The target is a HicB family antitoxin of a type II toxin-antitoxin system.

Target sequence (possibly a single domain): MRKLTCYAWGRPGDWEAICVDYDLPAQGETLDEVRRELADAVDTYLEYVADLPASERQAFLNRKAPLSLRLRLSLESKASQVLTALRLTSDRGGLARARFVVTPTA

Starting nanobody, numbered sequentially along the chain: EVQLQESGGGLVQAGGSLRLSCAASGSLSNILLMGWYRQAPGKQREVVAVILSSGTALYVDSVKGRFTISRDNAKNTVYLQMNSLKPEDTAVYYCNVHKVGEELPDEWGKGTLVTVSS

Predicted starting complex, target first:
């Protein structure tokens, strides 16, 4: 099963997410909602690609979000985890952040 | 529901250029991608290019470097700039919209005919 790396960030009522393996965005009001919306977007995208002729699928599968964005999101997610684990108050303005995995439905 | 209107087709010599337009109206929320497709006589409809909700453009290999898909959000219009046209590009061109959680719609517009003469 493919393991797709995703990130989310936001405040109550205003969450955003991205699947960096396919550069697919989502928005929602809660973390759970944006995770579901992103999973739905991934599944819809991959179903669309599966219906393409096999020779054309690679153009849609062999791409990711830019490296600079992937690195920034990874570092920001790790920093948030460290601050939470050390029980430090946020000094970055209050955005919650999460890193999660989406496994496409087969 | 989304309504789409294709335009911009015509007759052009090989090596020439055309710009296709796809004006969208109606329910434009929750769009995963918009795309251009083509169907030559006696062939199945095939994807040419798509533009994702992120703005990222994707192309099939046969048109990379020659075609450019773009979107003007203010006009809700998607364009296909076709350069270095070849007789093999002759087809009826269609646009369509794919929404998250839905199948690609079975209903297609009339399309716009592109004829490339040698």
């Amino acid at each position: 099963m493919r393991k797709l790396t995703c990130y989310a960030w936001g405040r109550p009522g205003d969450w955003e997410a991205i699947c960096v393996d396919y550069d697919l965005p989502a928005q929602g009001e809660t973390l759970d909602e944006v995770r579901r919306e992103l999973a739905d977007a991934v599944d819809t995208y991959l179903e669309y690609v599966a219906d393409l002729p096999a020779s054309e699928r690679q153009a849609f599968l062999n791409r990711k979000a830019p490296l600079s964005l992937r690195l920034r999101l990874s570092l920001e997610s790790k920093a948030s985890q460290v601050l939470t684990a050390l029980r430090l108050t946020s000094d970055r303005g209050g955005l919650a952040r999460a890193r999660f995995v989406v496994t496409p439905t087969a | 529901e989304v309504q789409l209107q294709e335009s911009g087709g015509g007759l052009v010599q090989a090596g020439g250029s055309l710009r296709l337009s796809c004006a969208a109206s109606g329910s434009l929320s929750n769009i995963l991608l918009m795309g251009w497709y083509r169907q030559a006589p006696g062939k199945q409809r095939e994807v040419v290019a798509v533009i994702l909700s992120s703005g990222t453009a994707l192309y099939v290999d046969s048109v990379k470097g020659r075609f450019t898909i773009s979107r003007d959000n203010a006009k809700n219009t998607v364009y296909l700039q076709m350069n270095s046209l070849k007789p093999e590009d002759t087809a009826v061109y269609y646009c369509n919209v794919h929404k998250v959680g839905e199948e690609l719609p079975d209903e297609w517009g009339k399309g716009t005919l592109v004829t490339v003469s040698s």

All structures and effects described here are computed, and none rests on a binding measurement.

## Design 1: L52V

In the starting nanobody, the initial baseline, CDR2 residue L52 packs against target Y45. The predicted effect of L52V on affinity is detrimental. Valine only grazes target Y45 and R63, suggesting that it is too short to fill this site. Elsewhere, binder L104 gains contact with target Y48 and D51, while binder H98 loses target T44.

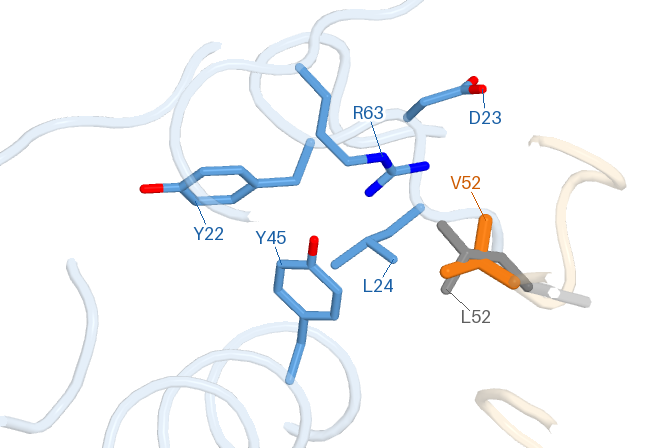
L52V beside target Y22, D23, L24, Y45 and R63, with the old side chain gray, the new one orange and target residues blue. Throughout, dashed lines are the polar contacts of just the one model drawn; only those that persist from model to model count as bonds in the text.

## Design 2: L33F

L33, in CDR1, rests against target Y48. The L33F variant probably binds much less strongly. No reliable binding arrangement emerges, perhaps because a rigid ring fits poorly where leucine meets the tyrosine.

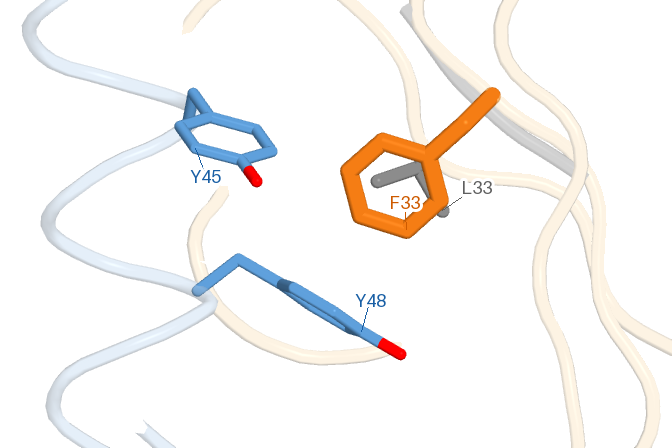
L33F laid onto the baseline pose, with target Y45 and Y48.

## Design 3: L32F

The binder is changed by L32F, replacing a CDR1 leucine that contacts target T44 and Y45. What follows for predicted binding is severe impairment. The complex cannot be modelled with confidence; the space against this target helix may be too tight for phenylalanine.

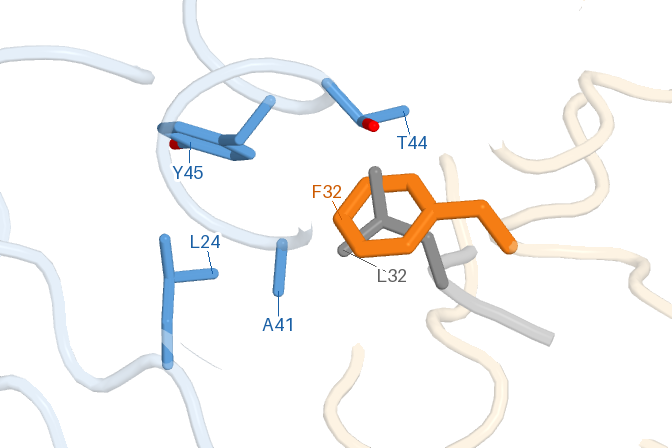
L32F with target L24, A41, T44 and Y45.

## Design 4: L32Y

Tyrosine now replaces the same leucine, which lies against target T44 and Y45. Versus the baseline, L32Y is predicted to bind far worse. Its placement is also uncertain, and the similar results for both rings point to size or shape as the likely obstacle.

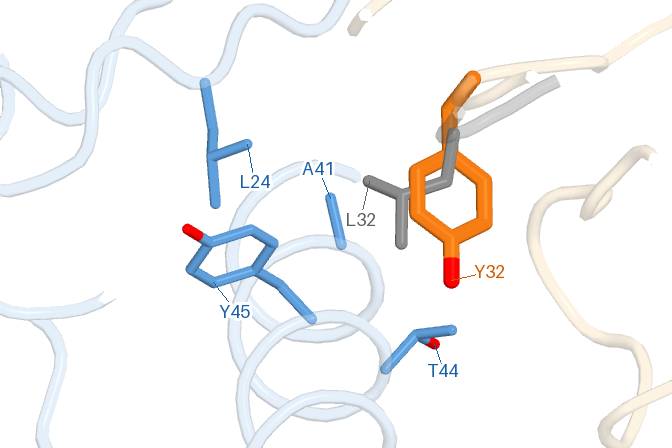
L32Y superimposed on the baseline pose, with target L24, A41, T44 and Y45.

## Design 5: L52Y

This mutation puts tyrosine in place of the CDR2 leucine touching target Y45. What L52Y produces in the model is much weaker binding. With no dependable structure, the cause is open, although burying a hydroxyl without a partner could be costly.

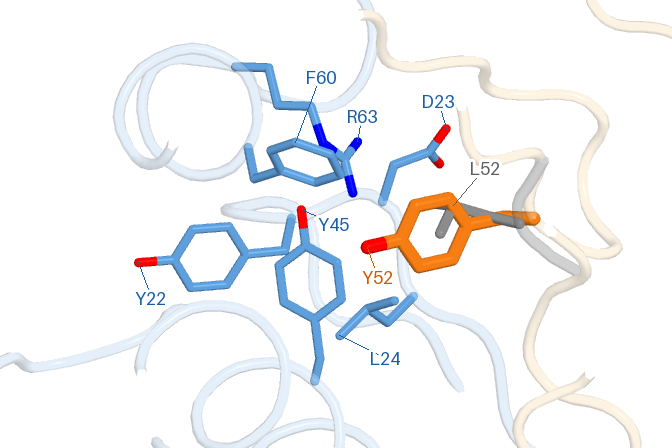
L52Y overlaid on the baseline pose, with target Y22, D23, L24, Y45, F60 and R63.

## Design 6: G101R

G101, in CDR3, hydrogen-bonds through its backbone to target T44. With G101R, predicted binding improves. Arginine keeps that bond, packs against target D40 and forms salt bridges with E37 and D40. Its long, positively charged side chain appears well suited to these acidic residues on neighboring helical turns. G101R enters the baseline.

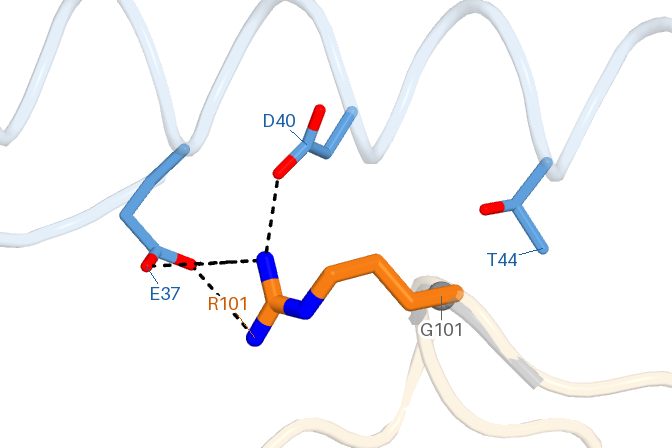
G101R with target E37, D40 and T44.

## Design 7: R101H

Histidine replaces binder R101, which pairs with target E37 and D40 and bonds to T44. The expected effect of R101H on affinity is strongly detrimental. Only the backbone hydrogen bond survives. Histidine is shorter and mostly uncharged at neutral pH, which plausibly accounts for the lost salt bridges. Arginine is retained.

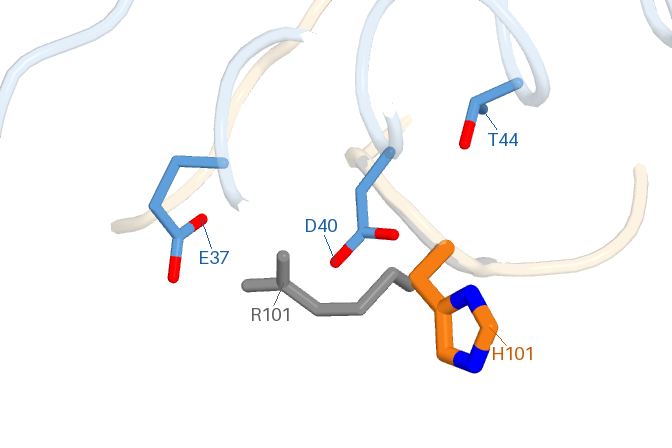
R101H with target E37, D40 and T44.

## Design 8: V50Y

CDR2 residue V50 sits against target F60 in the baseline. The V50Y variant probably binds far less strongly. It yields no trustworthy complex, possibly because tyrosine overfills a hydrophobic space suited to valine.

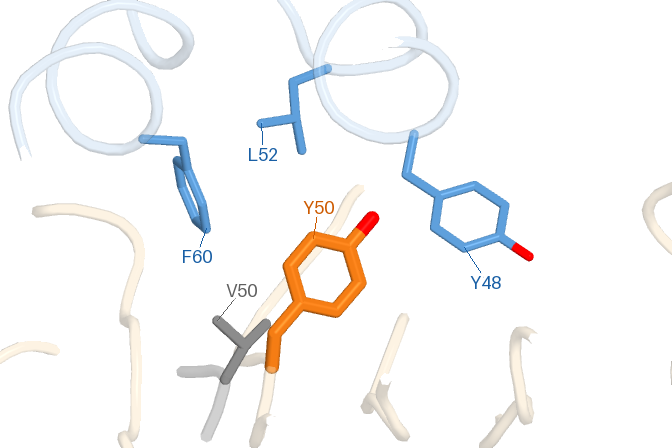
V50Y with target Y48, L52 and F60.

## Design 9: S53F, T56E and H98Y

The binder is changed by S53F and T56E in CDR2 and H98Y in CDR3. Beforehand, S53 brushes target P25, T56 hydrogen-bonds to D23, and H98 contacts T44 and Y48. What follows is a large predicted impairment of binding. The binder has no well-defined position, and the loss cannot be assigned to any one mutation.

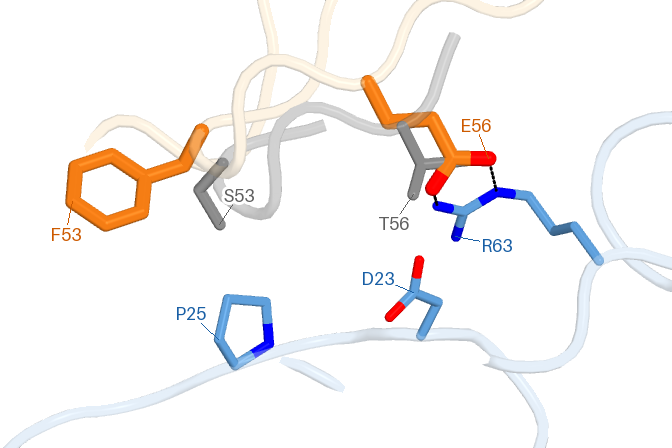
T56E and S53F with target D23, P25 and R63.

## Design 10: L32Y

L32Y is now made in the presence of R101, where binder L32 touches target A41, T44 and Y45. Versus the baseline, the variant is expected to bind far worse. Its docking is again unresolved, so the arginine apparently cannot offset an aromatic ring at position 32.

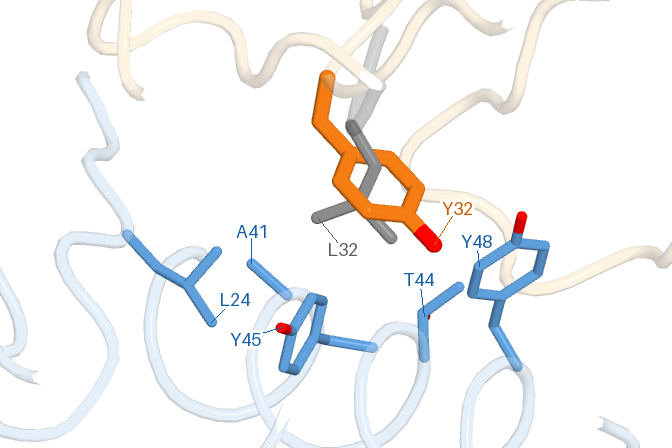
L32Y placed on the baseline pose, with target L24, A41, T44, Y45 and Y48.

## Design 11: L32T, Y59F and K99L

Binder L32 packs against target A41, T44 and Y45, while Y59 (CDR2) and K99 (CDR3) lightly touch target A59 and T44, respectively. What L32T, Y59F and K99L together produce is much weaker predicted binding. No convincing complex is obtained. Threonine would offer less hydrophobic surface than leucine, but the other mutations may also contribute.

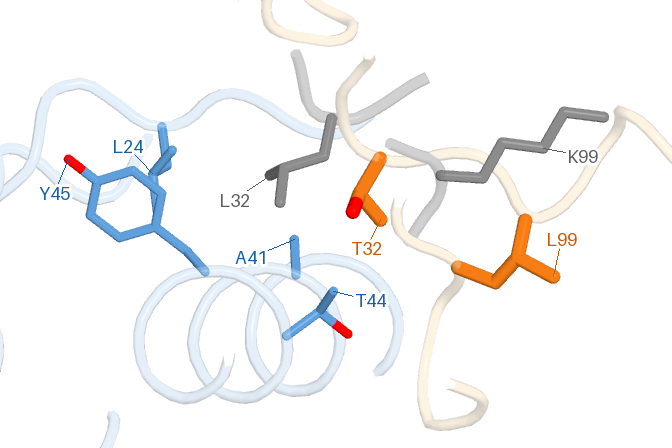
L32T and K99L with target L24, A41, T44 and Y45.

## Design 12: L52F

Phenylalanine replaces binder L52, whose packing partner is target Y45. For L52F, modelled binding improves. The ring reaches target F60 and R63 as well as Y45. Binder V47 trades target L52 for E56, binder L58 gains target A59, and binder S54 and T56 lose hydrogen bonds to target D23.

The site seems to favor a large, nonpolar side chain. Tyrosine's hydroxyl may explain its different result, although that design also lacked R101. L52F joins G101R in the baseline.

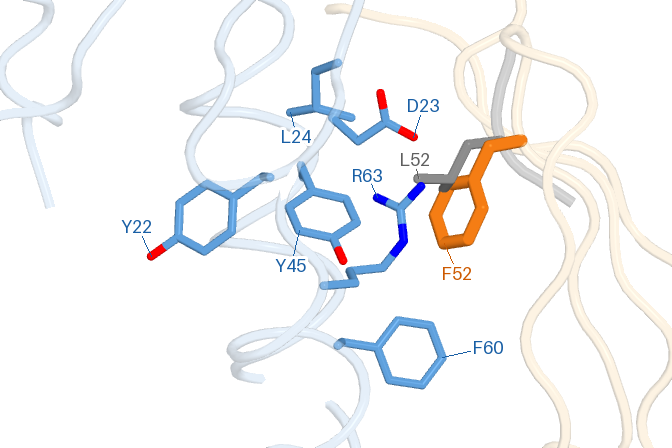
L52F with target Y22, D23, L24, Y45, F60 and R63.

## Design 13: L58V

L58, in CDR2, lies against target A59 and F60. No appreciable effect of L58V on affinity is expected. Valine maintains both contacts, although binder F52 loses target F60. Either aliphatic side chain appears adequate here, and the baseline keeps leucine.

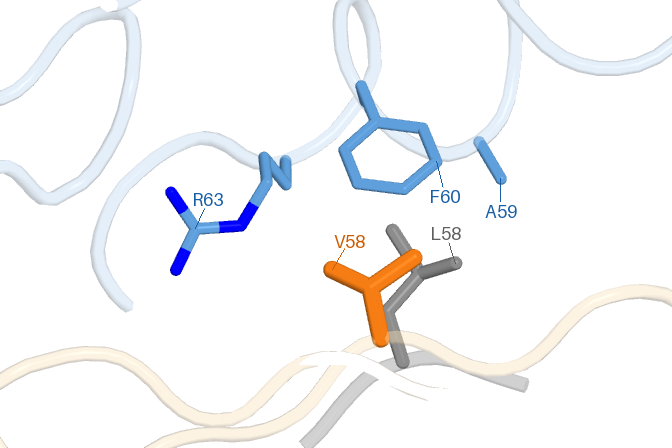
L58V with target A59, F60 and R63.

## Design 14: N30Y, S54V and V100L

N30 (CDR1) has no persistent target contact, S54 (CDR2) touches target P25, and V100 (CDR3) packs against target D40 and A41. The N30Y, S54V and V100L variant probably binds much less strongly. Its orientation on the target is uncertain, leaving no contacts from which to identify the cause.

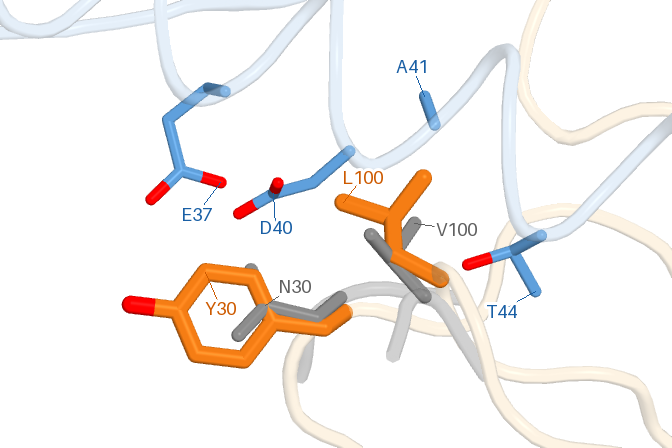
V100L and N30Y, with the variant laid onto the baseline pose, and target E37, D40, A41 and T44.

## Design 15: T56E

The binder is changed by T56E alone, at a threonine that now hydrogen-bonds to target R63. What follows for predicted binding is essentially no net effect. Glutamate forms a salt bridge with R63 but also approaches the negatively charged target D23, so attraction and repulsion may cancel. Binder V47 exchanges target E56 and F60 for L52, binder V60 gains target E56, and binder S54 loses target P25. The baseline keeps threonine.

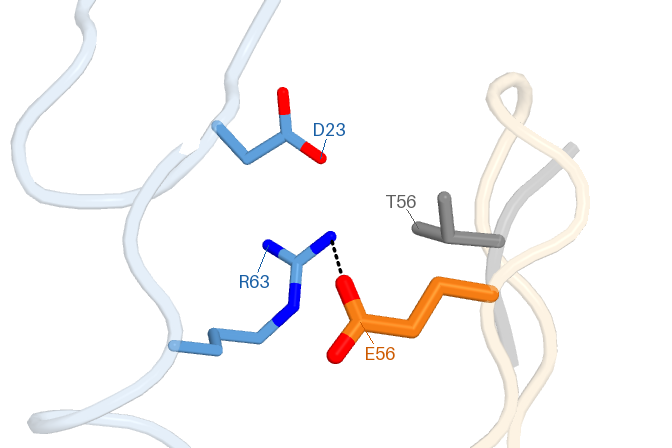
T56E with target D23 and R63.

## Design 16: T56W

Tryptophan replaces the same threonine, the hydrogen-bond partner of target R63. Versus the baseline, T56W is computed to bind far worse. The indole packs against R63 without the hydrogen bond, while binder V47 loses target F60 and binder S54 loses target P25. Its bulk may disturb the fit, but those two contacts also vanish with T56E, so they do not explain the drop.

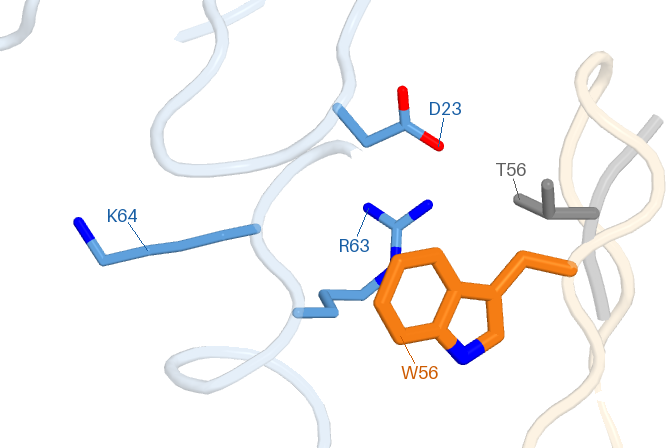
T56W with target D23, R63 and K64.

## Design 17: T56V, H98Y and V100I

In the baseline, binder T56 bonds to target R63, H98 contacts target T44 and Y48, and V100 contacts target D40 and A41. What T56V, H98Y and V100I jointly produce is tighter predicted binding. V56 only skims target D23 and R63, Y98 packs against Y48, and I100 retains D40 and A41. Binder F52 gains target L24, and binder L104 gains target E47 and D51. Broader packing may outweigh the lost hydrogen bond, though no single mutation can be credited. All three are carried forward.

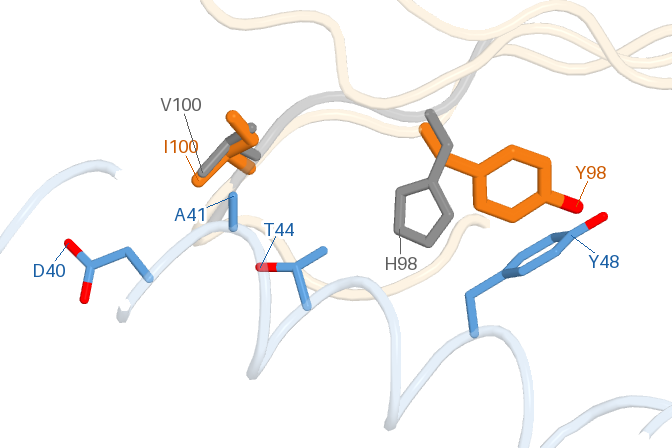
V100I and H98Y with target D40, A41, T44 and Y48.

## What the predictions favor

The best design combines L52F, T56V, H98Y, V100I and G101R. It has a confidently modelled interface and is predicted to bind far better than the starting nanobody.

Final sequence: EVQLQESGGGLVQAGGSLRLSCAASGSLSNILLMGWYRQAPGKQREVVAVIFSSGVALYVDSVKGRFTISRDNAKNTVYLQMNSLKPEDTAVYYCNVYKIREELPDEWGKGTLVTVSS

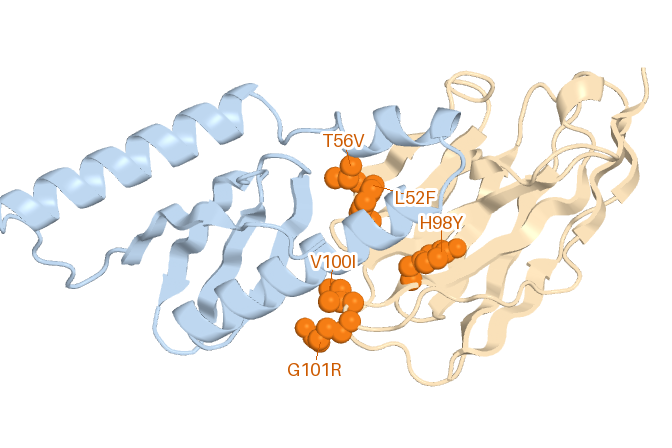
The final complex, with the target pale blue, the binder pale orange and side chains that differ from the start as orange spheres.

The predictions favor a largely hydrophobic surface over target Y45, Y48 and F60, with a positive charge beside E37 and D40. The clearest individual gains come from binder R101, which pairs with those acids, and F52, which finally lies against target L24, Y45 and R63.

Aliphatic side chains suit binder positions 32 and 33 (leucine, against target T44, Y45 and Y48), 50 (valine, against F60) and 58 (leucine or valine, against A59 and F60). Binder Y37, Y98 and L104 surround target Y48, I100 covers D40 and A41, and framework V47 meets E56 and F60. Valine at 56, tyrosine at 98 and isoleucine at 100 are supported only as a set.

The substitutions to avoid, on these predictions, are aromatic rings at binder positions 32, 33 and 50, valine or tyrosine at 52, tryptophan at 56 and histidine at 101. A negative charge at 56, between target D23 and R63, offers no expected advantage.